The target is 4a-hydroxytetrahydrobiopterin dehydratase from Thermoactinomycetaceae.

Target sequence: MKLSRREIENTLARFPGWRWENEALVKTFSFPAYMDGVHFAVRVAEEAERHDHHPDMLISYRNVTVTCTTHDTGGVTQRDVALIERIEQLMQS

Starting antibody Fv, with heavy (H:) and light (L:) chains each numbered sequentially: VH: EVQLVQSGAEVKKPGESLKISCKGSGYNFAISLIGWVRQMPGKGLEWMGIIDIDDSDTRYSPSFQGQVTISADKSISTAYLQWSSLKASDTAMYYCARLNQLKGAFEFWGQGTLVTVSS VL: DIVMTQSPDSLAVSLGERATINCKSSQSRQFEFLLAMFLAWYQQKPGQPPKLLIYWGSTRASGVPDRFSGSGSGTDFTLTISSLQAEDVAVYYCQQLLFLQATFGQGTKVEIK

Predicted complex (target, then binder):
Amino acid sequence: MKLSRREIENTLARFPGWRWENEALVKTFSFPAYMDGVHFAVRVAEEAERHDHHPDMLISYRNVTVTCTTHDTGGVTQRDVALIERIEQLMQS
Amino acid sequence: EVQLVQSGAEVKKPGESLKISCKGSGYNFAISLIGWVRQMPGKGLEWMGIIDIDDSDTRYSPSFQGQVTISADKSISTAYLQWSSLKASDTAMYYCARLNQLKGAFEFWGQGTLVTVSS
Amino acid sequence: DIVMTQSPDSLAVSLGERATINCKSSQSRQFEFLLAMFLAWYQQKPGQPPKLLIYWGSTRASGVPDRFSGSGSGTDFTLTISSLQAEDVAVYYCQQLLFLQATFGQGTKVEIK
């Protein structure tokens, strides 16, 4: 079920660096080296497969931009929020 | 400092139950992936399974599926490995280890729990 | 199931000489261009838990001496100790992790000749 504006704003407050653009949640992650970003993208892909919910990922040099949306709703759902939680966990040490 | 402290050595008889523990400190245990590894006497390392502490999602090696139970209590930063009925072949050293999922590697290891199962 | 096969099972090397340990993954060839990204190496001394040496195929973990190096491509990987020291006597394991499924090699024992 597509989230309301208020629900998206509450989500963004929980996850620093994520933004709401074009009916998607978007964040750019930066790394010391290109291959660090590639390793990150592969781990995000594994999480996406586990949850059967897949983001778009753009690798631009040392940056990886992750775009999460639920295509069949045309917007952001709780599935996107759940995936973001898993992605942020990858960045925790 | 990141630490994993395991429960003490166990001497058991076949058919008995057992639950051993792995307590984490020095990091956010609640968002951790904790794996269990068996090492039989004089043998190599065998991955048994892994638990995501956050949601208790658990994955088992095919060789250990149905043979053991992996669980956690995140309120006390503790993961568990459990047998309902021990066999002599369960005699081994058991390690817990924290996975760094991004690196794909176990960076931090417990000291090990020796389990001896004999008549 | 993925099998990681190490060779040799044991290796005797003179102090200061090079030790080479091989690890082969049974993983499908269609994934072979990614397999190095999922490979780690561990050192285990008697009575101690394993210690991470290498991850991502060739990246040394913090505090690991630069005489340890990892390399490889496809399904074949190598751990090299460029100048064996007395404290390097241990059993070495490769490990691969994909989709939260880990597999260890059977181990290679390294001894002083």
């Amino acid at each position: 079920m597509k989230l309301s504006r208020r629900e998206i704003e509450n989500t963004l407050a929980r996850f620093p660096g994520w933004r709401w653009e074009n009916e998607a949640l978007v964040k750019t992650f930066s790394f010391p080296a290109y291959m660090d970003g590639v390793h990150f993208a592969v781990r995000v892909a594994e999480e996406a497969e586990r949850h059967d919910h897949h983001p778009d990922m753009l690798i631009s040099y040392r940056n990886v931009t992750v775009t999460c949306t639920t295509h069949d709703t045309g917007g952001v759902t709780q599935r996107d929020v759940a995936l973001i939680e898993r992605i942020e966990q990858l960045m925790q040490s | 400092e990141v630490q994993l402290v395991q429960s003490g050595a166990e001497v058991k008889k076949p058919g008995e139950s057992l639950k051993i523990s792995c307590k984490g400190s020095g990091y956010n245990f609640a968002i951790s992936l904790i794996g269990w590894v068996r090492q039989m006497p004089g043998k190599g390392l065998e991955w048994m399974g892994i638990i995501d502490i956050d949601d208790s999602d658990t994955r088992y090696s095919p060789s250990f599926q149905g043979q053991v139970t992996i669980s956690a209590d995140k309120s006390i930063s503790t993961a568990y490995l459990q047998w309902s009925s021990l066999k002599a072949s369960d005699t081994a050293m058991y390690y817990c280890a924290r996975l760094n999922q991004l690196k794909g590697a176990f960076e931090f290891w417990g000291q090990g729990t020796l389990v001896t199962v004999s008549s | 199931d993925i099998v990681m096969t190490q060779s040799p099972d044991s290796l005797a090397v003179s102090l200061g000489e090079r030790a080479t340990i091989n690890c082969k993954s049974s993983q499908s060839r269609q994934f072979e261009f990614l397999l190095a990204m999922f490979l780690a190496w561990y050192q285990q001394k008697p009575g101690q838990p394993p210690k991470l040496l290498i991850y991502w195929g060739s990246t040394r973990a913090s505090g690991v001496p630069d005489r340890f190096s990892g390399s490889g491509s496809g399904t074949d990987f190598t751990l090299t100790i460029s100048s064996l020291q007395a404290e390097d006597v241990a059993v070495y394991y490769c490990q691969q992790l994909l989709f939260l499924q880990a597999t260890f090699g059977q181990g290679t024992k390294v001894e002083i000749k």

Every structure and outcome here is a computed prediction, not a laboratory measurement.

## Variant 1

Problem: Do H:G104N and L:M37F together hurt or help binding?

Solution: They are predicted to hurt, so the starting design remains the baseline. There, H:Gly104 grazes target Arg43, and L:Met37 rests against target His39 and Val42. Both edits add bulk, but the variant has no reliable modelled pose to show which is responsible.

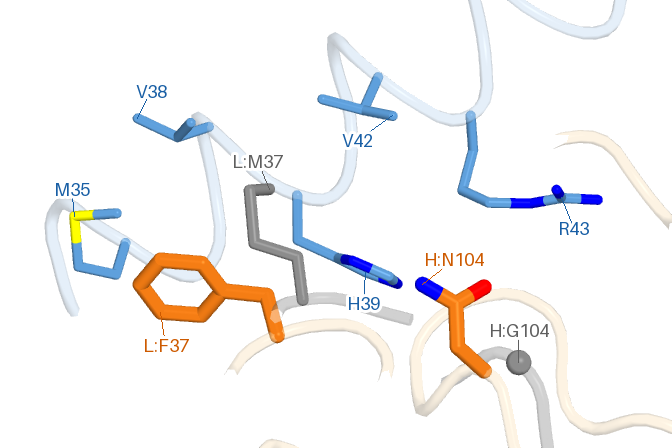
L:M37F and H:G104N near target His39, Val42 and Arg43, with old side chains gray, new ones orange and target residues blue. In every panel, a dashed line is a polar contact in that particular model; a bond that most other predictions lack is treated as absent in the text.

## Variant 2

Problem: Is the variant with H:G104N and L:F99L a stronger binder?

Solution: No, it is predicted to be weaker, and the baseline stays. L:Phe99 lies against target Glu46 and Glu49, with a backbone hydrogen bond to Glu46. The new contacts are uncertain. Both variants so far share H:G104N, but neither tests it alone.

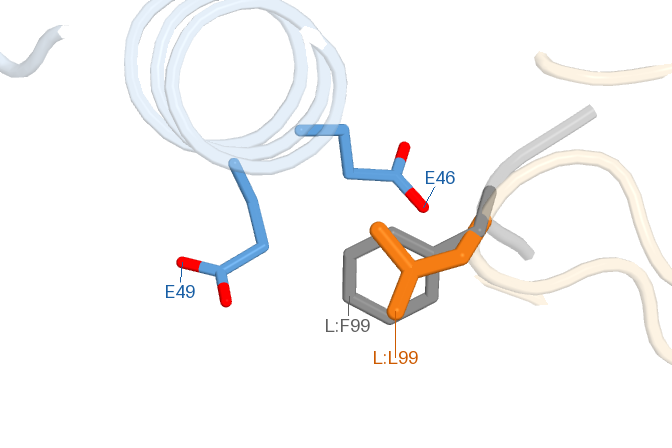
L:F99L beside target Glu46 and Glu49.

## Variant 3

Problem: What happens to binding with H:D54F, L:R29E and L:M37F?

Solution: Predicted binding likely stays put, and the edits are not kept. H:Asp54 only brushes the target, whereas H:Phe54 settles against its Glu85 and Gln89. L:Phe37 adds target Met35 and Val38 to methionine's contacts, and position L:29 makes no steady contact with either charge. Touching more of the target does not guarantee a gain.

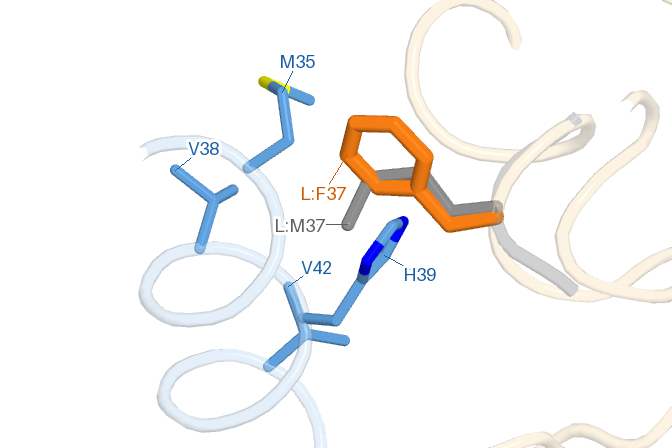
L:M37F among target Met35, Val38, His39 and Val42.

## Variant 4

Problem: Do H:R98K, H:G104S and L:L97I weaken binding?

Solution: Yes, in the prediction they do, and all are dropped. The original residues are marginal: H:Arg98 skims target Ser93, while H:Gly104 and L:Leu97 skim target Arg43. The variant cannot be placed with confidence, and these faint contacts do not explain the loss.

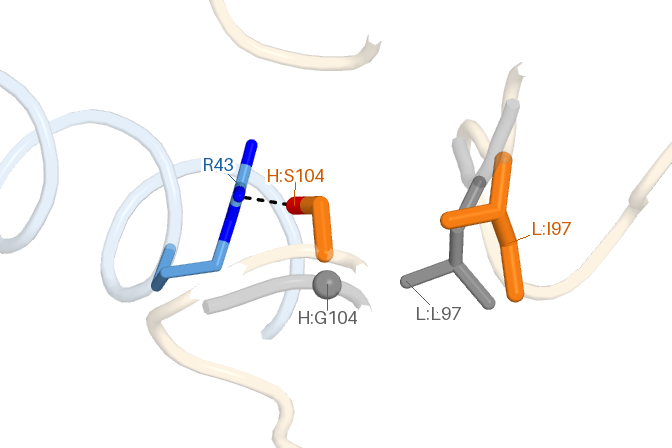
H:G104S and L:L97I around target Arg43.

## Variant 5

Problem: Is the effect of H:L33F, H:D54F and L:F99L on affinity positive, negative or null?

Solution: Positive, as computed, and this becomes the baseline. H:Leu33 has no steady contact, but H:Phe33 reaches target Arg50. H:Phe54 covers target Glu85, Arg86 and Gln89. L:Leu99 preserves phenylalanine's contacts, and L:Met37 gains a backbone hydrogen bond to target Arg43.

Aromatic rings can lie along arginine's carbon chain or its flat charged group, so the new phenylalanines plausibly suit this surface. No single edit can claim the gain, however.

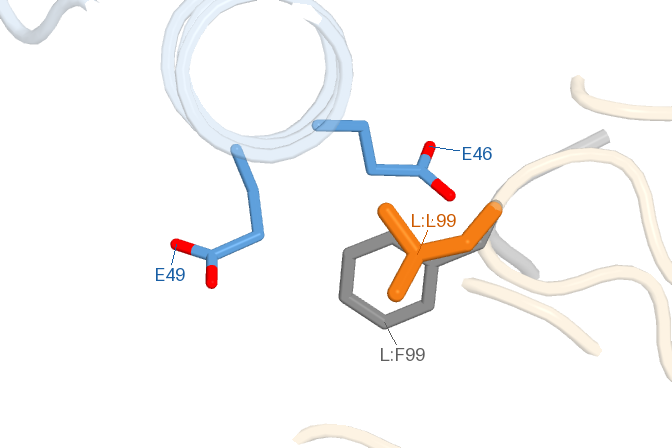
L:F99L next to target Glu46 and Glu49.

## Variant 6

Problem: Do H:D57E and L:W56L hurt or help binding?

Solution: Neither, by prediction, so the baseline stands. H:Glu57 retains aspartate's salt bridge to target Arg50, and L:Leu56 meets target His39 as tryptophan does. Elsewhere, H:Leu102 trades target Phe40 for Leu90. The edited sites seem to tolerate a change in size when the charge pairing or packing survives.

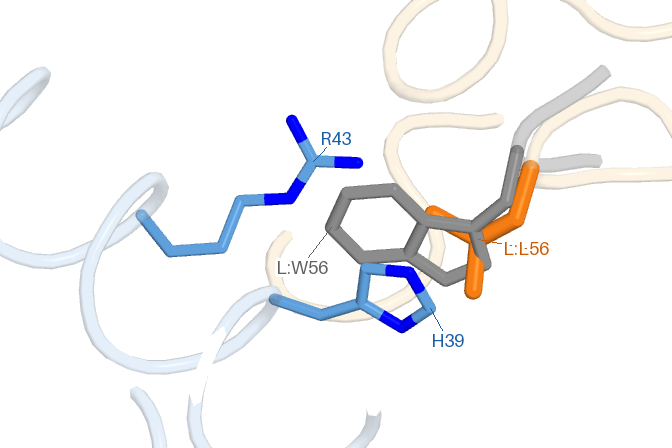
L:W56L with target His39 and Arg43.

## Variant 7

Problem: Is the variant with H:F33Y and H:D57G a stronger binder?

Solution: No, it is modelled as weaker and is set aside. H:Tyr33 exchanges packing against target Arg50 for hydrogen bonds to Glu47, Arg50 and Arg86. H:Gly57 gives up the salt bridge to Arg50, although H:Arg59 also stops crowding that like charge. The new bonds may not repay the lost bridge and the cost of stripping water from polar groups.

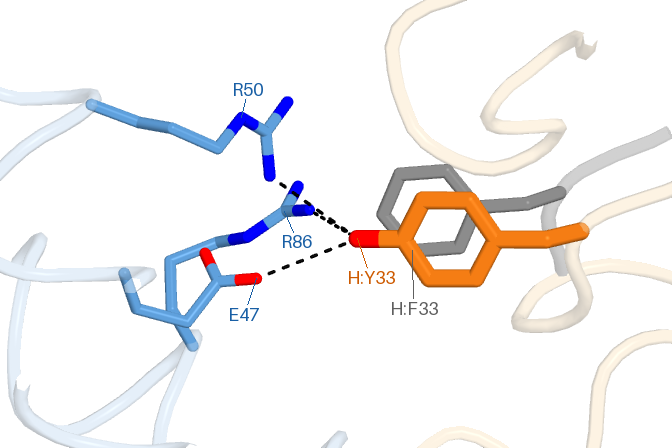
H:F33Y with target Glu47, Arg50 and Arg86.

## Variant 8

Problem: What happens to binding with H:D52Y, H:L102W and L:L99K?

Solution: It is predicted to go far down, and nothing is kept. In the baseline, H:Asp52 bridges target Arg50 and Arg86, H:Leu102 leans on target Phe40, and L:Leu99 lies against target Glu46 and Glu49. Losing two salt bridges while enlarging a packed side chain could be costly, but no dependable pose confirms this.

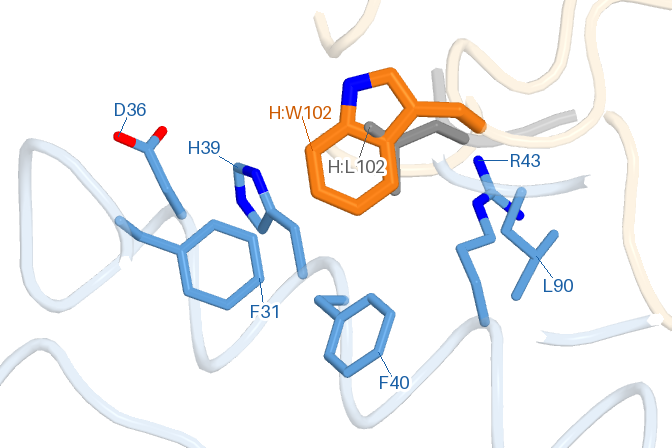
H:L102W near target His39, Phe40, Arg43 and Leu90.

## Variant 9

Problem: Do H:G104N and L:R29E weaken binding?

Solution: No, they are predicted to strengthen it, and both join the baseline. H:Asn104 fits against target Arg43, which glycine hardly reaches, while H:Gln101, H:Leu102 and L:Met37 lose their backbone hydrogen bonds to that arginine. L:Glu29 has no steady contact, though its charge could act at a distance.

H:G104N also appears in two earlier losses, so either its companions account for those or its value depends on the surrounding sequence.

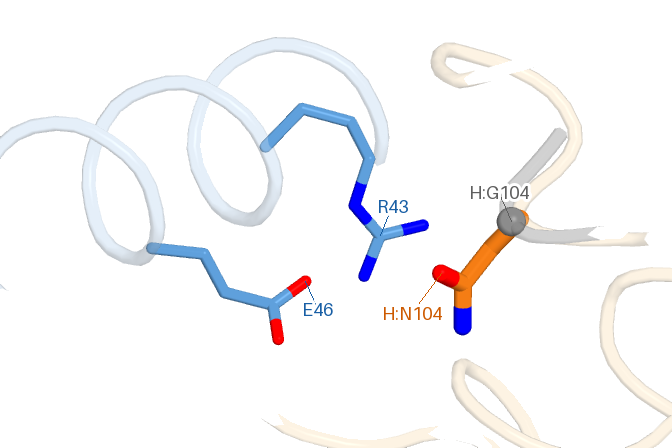
H:G104N beside target Arg43 and Glu46.

## Variant 10

Problem: Is the effect of H:I31Y and H:Q101H on affinity positive, negative or null?

Solution: Strongly negative in the prediction, so the baseline holds. H:Tyr31 keeps isoleucine's contacts with target Gln89 and Gln92. H:His101 still touches target Glu47 and Leu90 but lacks glutamine's hydrogen bond to Glu47, and H:Asp55 loses a salt bridge to target Arg86. A flexible amide may position its donor better than a rigid ring, though the tyrosine could also contribute to the loss.

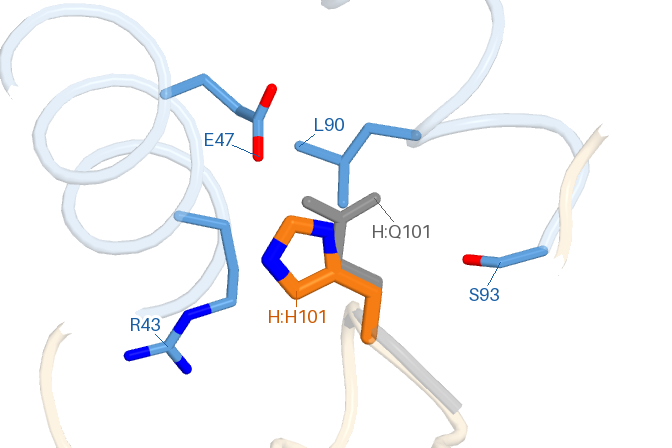
H:Q101H among target Arg43, Glu47, Leu90 and Ser93.

## Variant 11

Problem: Do H:F33Y and L:L100W hurt or help binding?

Solution: They are expected to hurt badly, and both are dropped. H:Tyr33 again bonds to target Glu47, Arg50 and Arg86, this time keeping its packing against Arg50. L:Trp100 adds target Glu47 to leucine's contact with Arg50. The added contacts do not explain the loss, though a buried hydroxyl or crowding around Arg50 might.

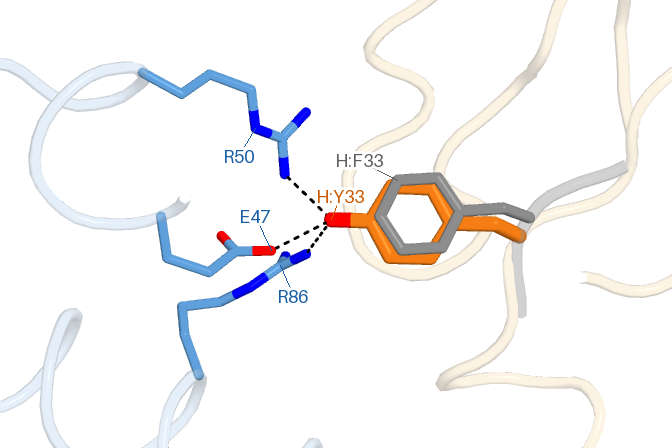
H:F33Y near target Glu47, Arg50 and Arg86.

## Variant 12

Problem: Is the variant with H:R59S, H:L102Y and L:L100F a stronger binder?

Solution: No, it is computed to be far weaker, and the baseline stays. Removing H:Arg59 could ease repulsion from target Arg50. But rings also replace H:Leu102, which sits against target Phe40 and Leu90, and L:Leu100, which sits against Arg50. They may be too bulky, although without a trustworthy pose this remains a guess.

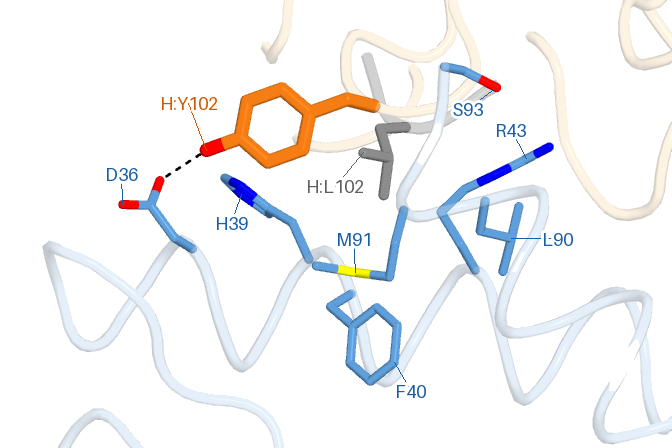
H:L102Y near target Phe40, Arg43, Leu90 and Met91.

## Variant 13

Problem: What happens to binding with H:S32A and L:F38L?

Solution: Predicted binding likely goes up, making this the baseline. Position H:32 has no steady contact before or after. L:Phe38 presses against target Val42 and Glu46, whereas leucine only grazes Arg43 and Glu46. Meanwhile, H:Asn104 gains a hydrogen bond to target Arg43. The smaller leucine may let that pair settle, but an indirect effect of the alanine is also possible.

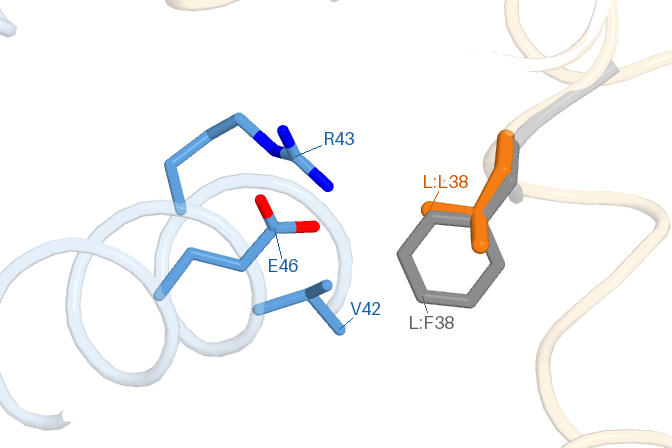
L:F38L beside target Val42, Arg43 and Glu46.

## Variant 14

Problem: Do H:D52G, L:L97R and L:L100T weaken binding?

Solution: Yes, the predicted loss is large, and none is kept. Glycine removes the carboxylate with which H:Asp52 bridges target Arg50 and Arg86. Threonine shortens the L:100 side chain that rests on Arg50, and arginine adds bulk and charge where L:Leu97 skims target Glu46. No reliable pose emerges. Both variants that replace H:Asp52 fare very poorly, which suggests it matters without isolating it.

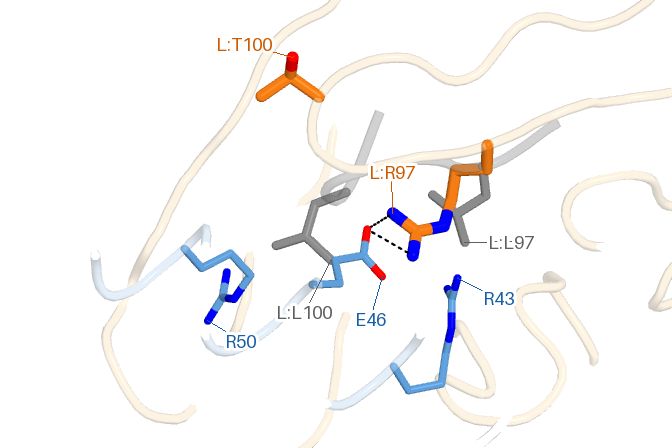
L:L97R and L:L100T with target Arg43, Glu46 and Arg50.

## Variant 15

Problem: Is the effect of H:F54L and L:L98I on affinity positive, negative or null?

Solution: Negative, as modelled, leaving the baseline unchanged. H:Leu54 still meets target Glu85, Arg86 and Gln89, but L:Ile98 nearly loses leucine's contact with target Glu46. New hydrogen bonds elsewhere, to target Gln89 and Ser93, do not rescue the variant. Either the ring's broad face at H:54 or leucine's shape at L:98 may be missed.

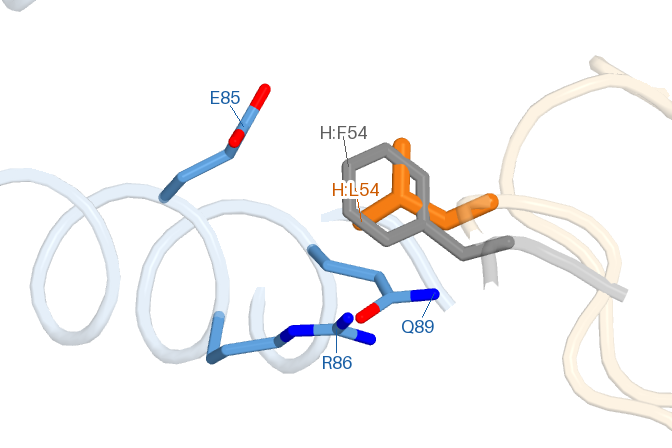
H:F54L against target Glu85, Arg86 and Gln89.

## Variant 16

Problem: Do H:F33L and H:D55Q hurt or help binding?

Solution: They are predicted to hurt greatly, and neither is kept. H:Leu33 loses the ring's contact with target Arg50. H:Gln55 bonds to target Glu47 and His51 but, being neutral, only touches Arg86 where aspartate forms a salt bridge. H:Phe54 also leaves Arg86, H:Asn104 loses its bond to target Arg43, and H:Asp52 approaches the like-charged Glu47. Together, the edits seem to unsettle a whole network.

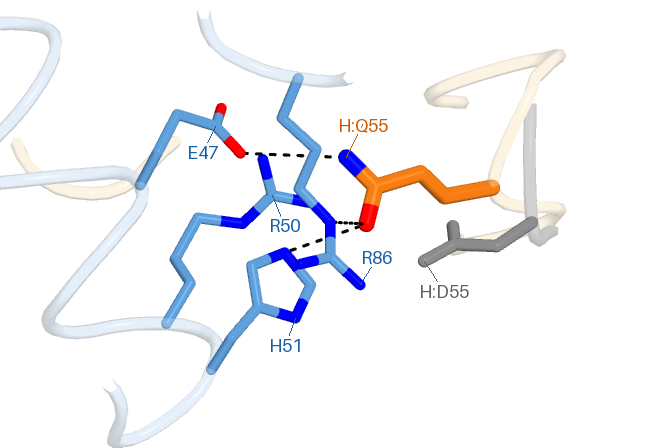
H:D55Q among target Glu47, Arg50, His51 and Arg86.

## The resulting design

Variant 13 is the best overall, carrying H:S32A, H:L33F, H:D54F, H:G104N, L:R29E, L:F38L and L:F99L. It is predicted to bind far better than the start, with moderate confidence in the modelled interface.

Final sequence: VH: EVQLVQSGAEVKKPGESLKISCKGSGYNFAIAFIGWVRQMPGKGLEWMGIIDIFDSDTRYSPSFQGQVTISADKSISTAYLQWSSLKASDTAMYYCARLNQLKNAFEFWGQGTLVTVSS VL: DIVMTQSPDSLAVSLGERATINCKSSQSEQFEFLLAMLLAWYQQKPGQPPKLLIYWGSTRASGVPDRFSGSGSGTDFTLTISSLQAEDVAVYYCQQLLLLQATFGQGTKVEIK

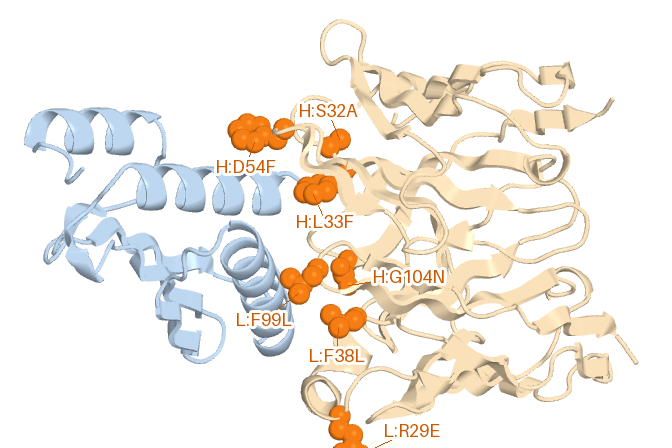
The final complex, with the target pale blue, the binder pale orange and side chains that differ from the start as orange spheres.

## What this target wants

The predictions favor meeting the arginines on the target's helices with both acids and rings. H:Asp52, H:Asp55 and an acid at H:57 pair with target Arg50 and Arg86, while H:Phe33 and H:Phe54 lie against them. Amides supply hydrogen bonds, from H:Gln101 to target Glu47 and from H:Asn104 to target Arg43.

Around these, the favored design packs with medium-sized nonpolar side chains: H:Leu102 on target Phe40, L:Met37 on target His39 and Val42, and leucines L:98 to L:100 along target Glu46, Glu49 and Arg50.

Because the edits come in groups, individual preferences remain inferences. Still, the predictions argue against removing those acids, putting tyrosine at H:33 or histidine at H:101, and enlarging H:Leu102 or L:Leu100 to aromatics. They also caution against trading a salt bridge for extra hydrogen bonds.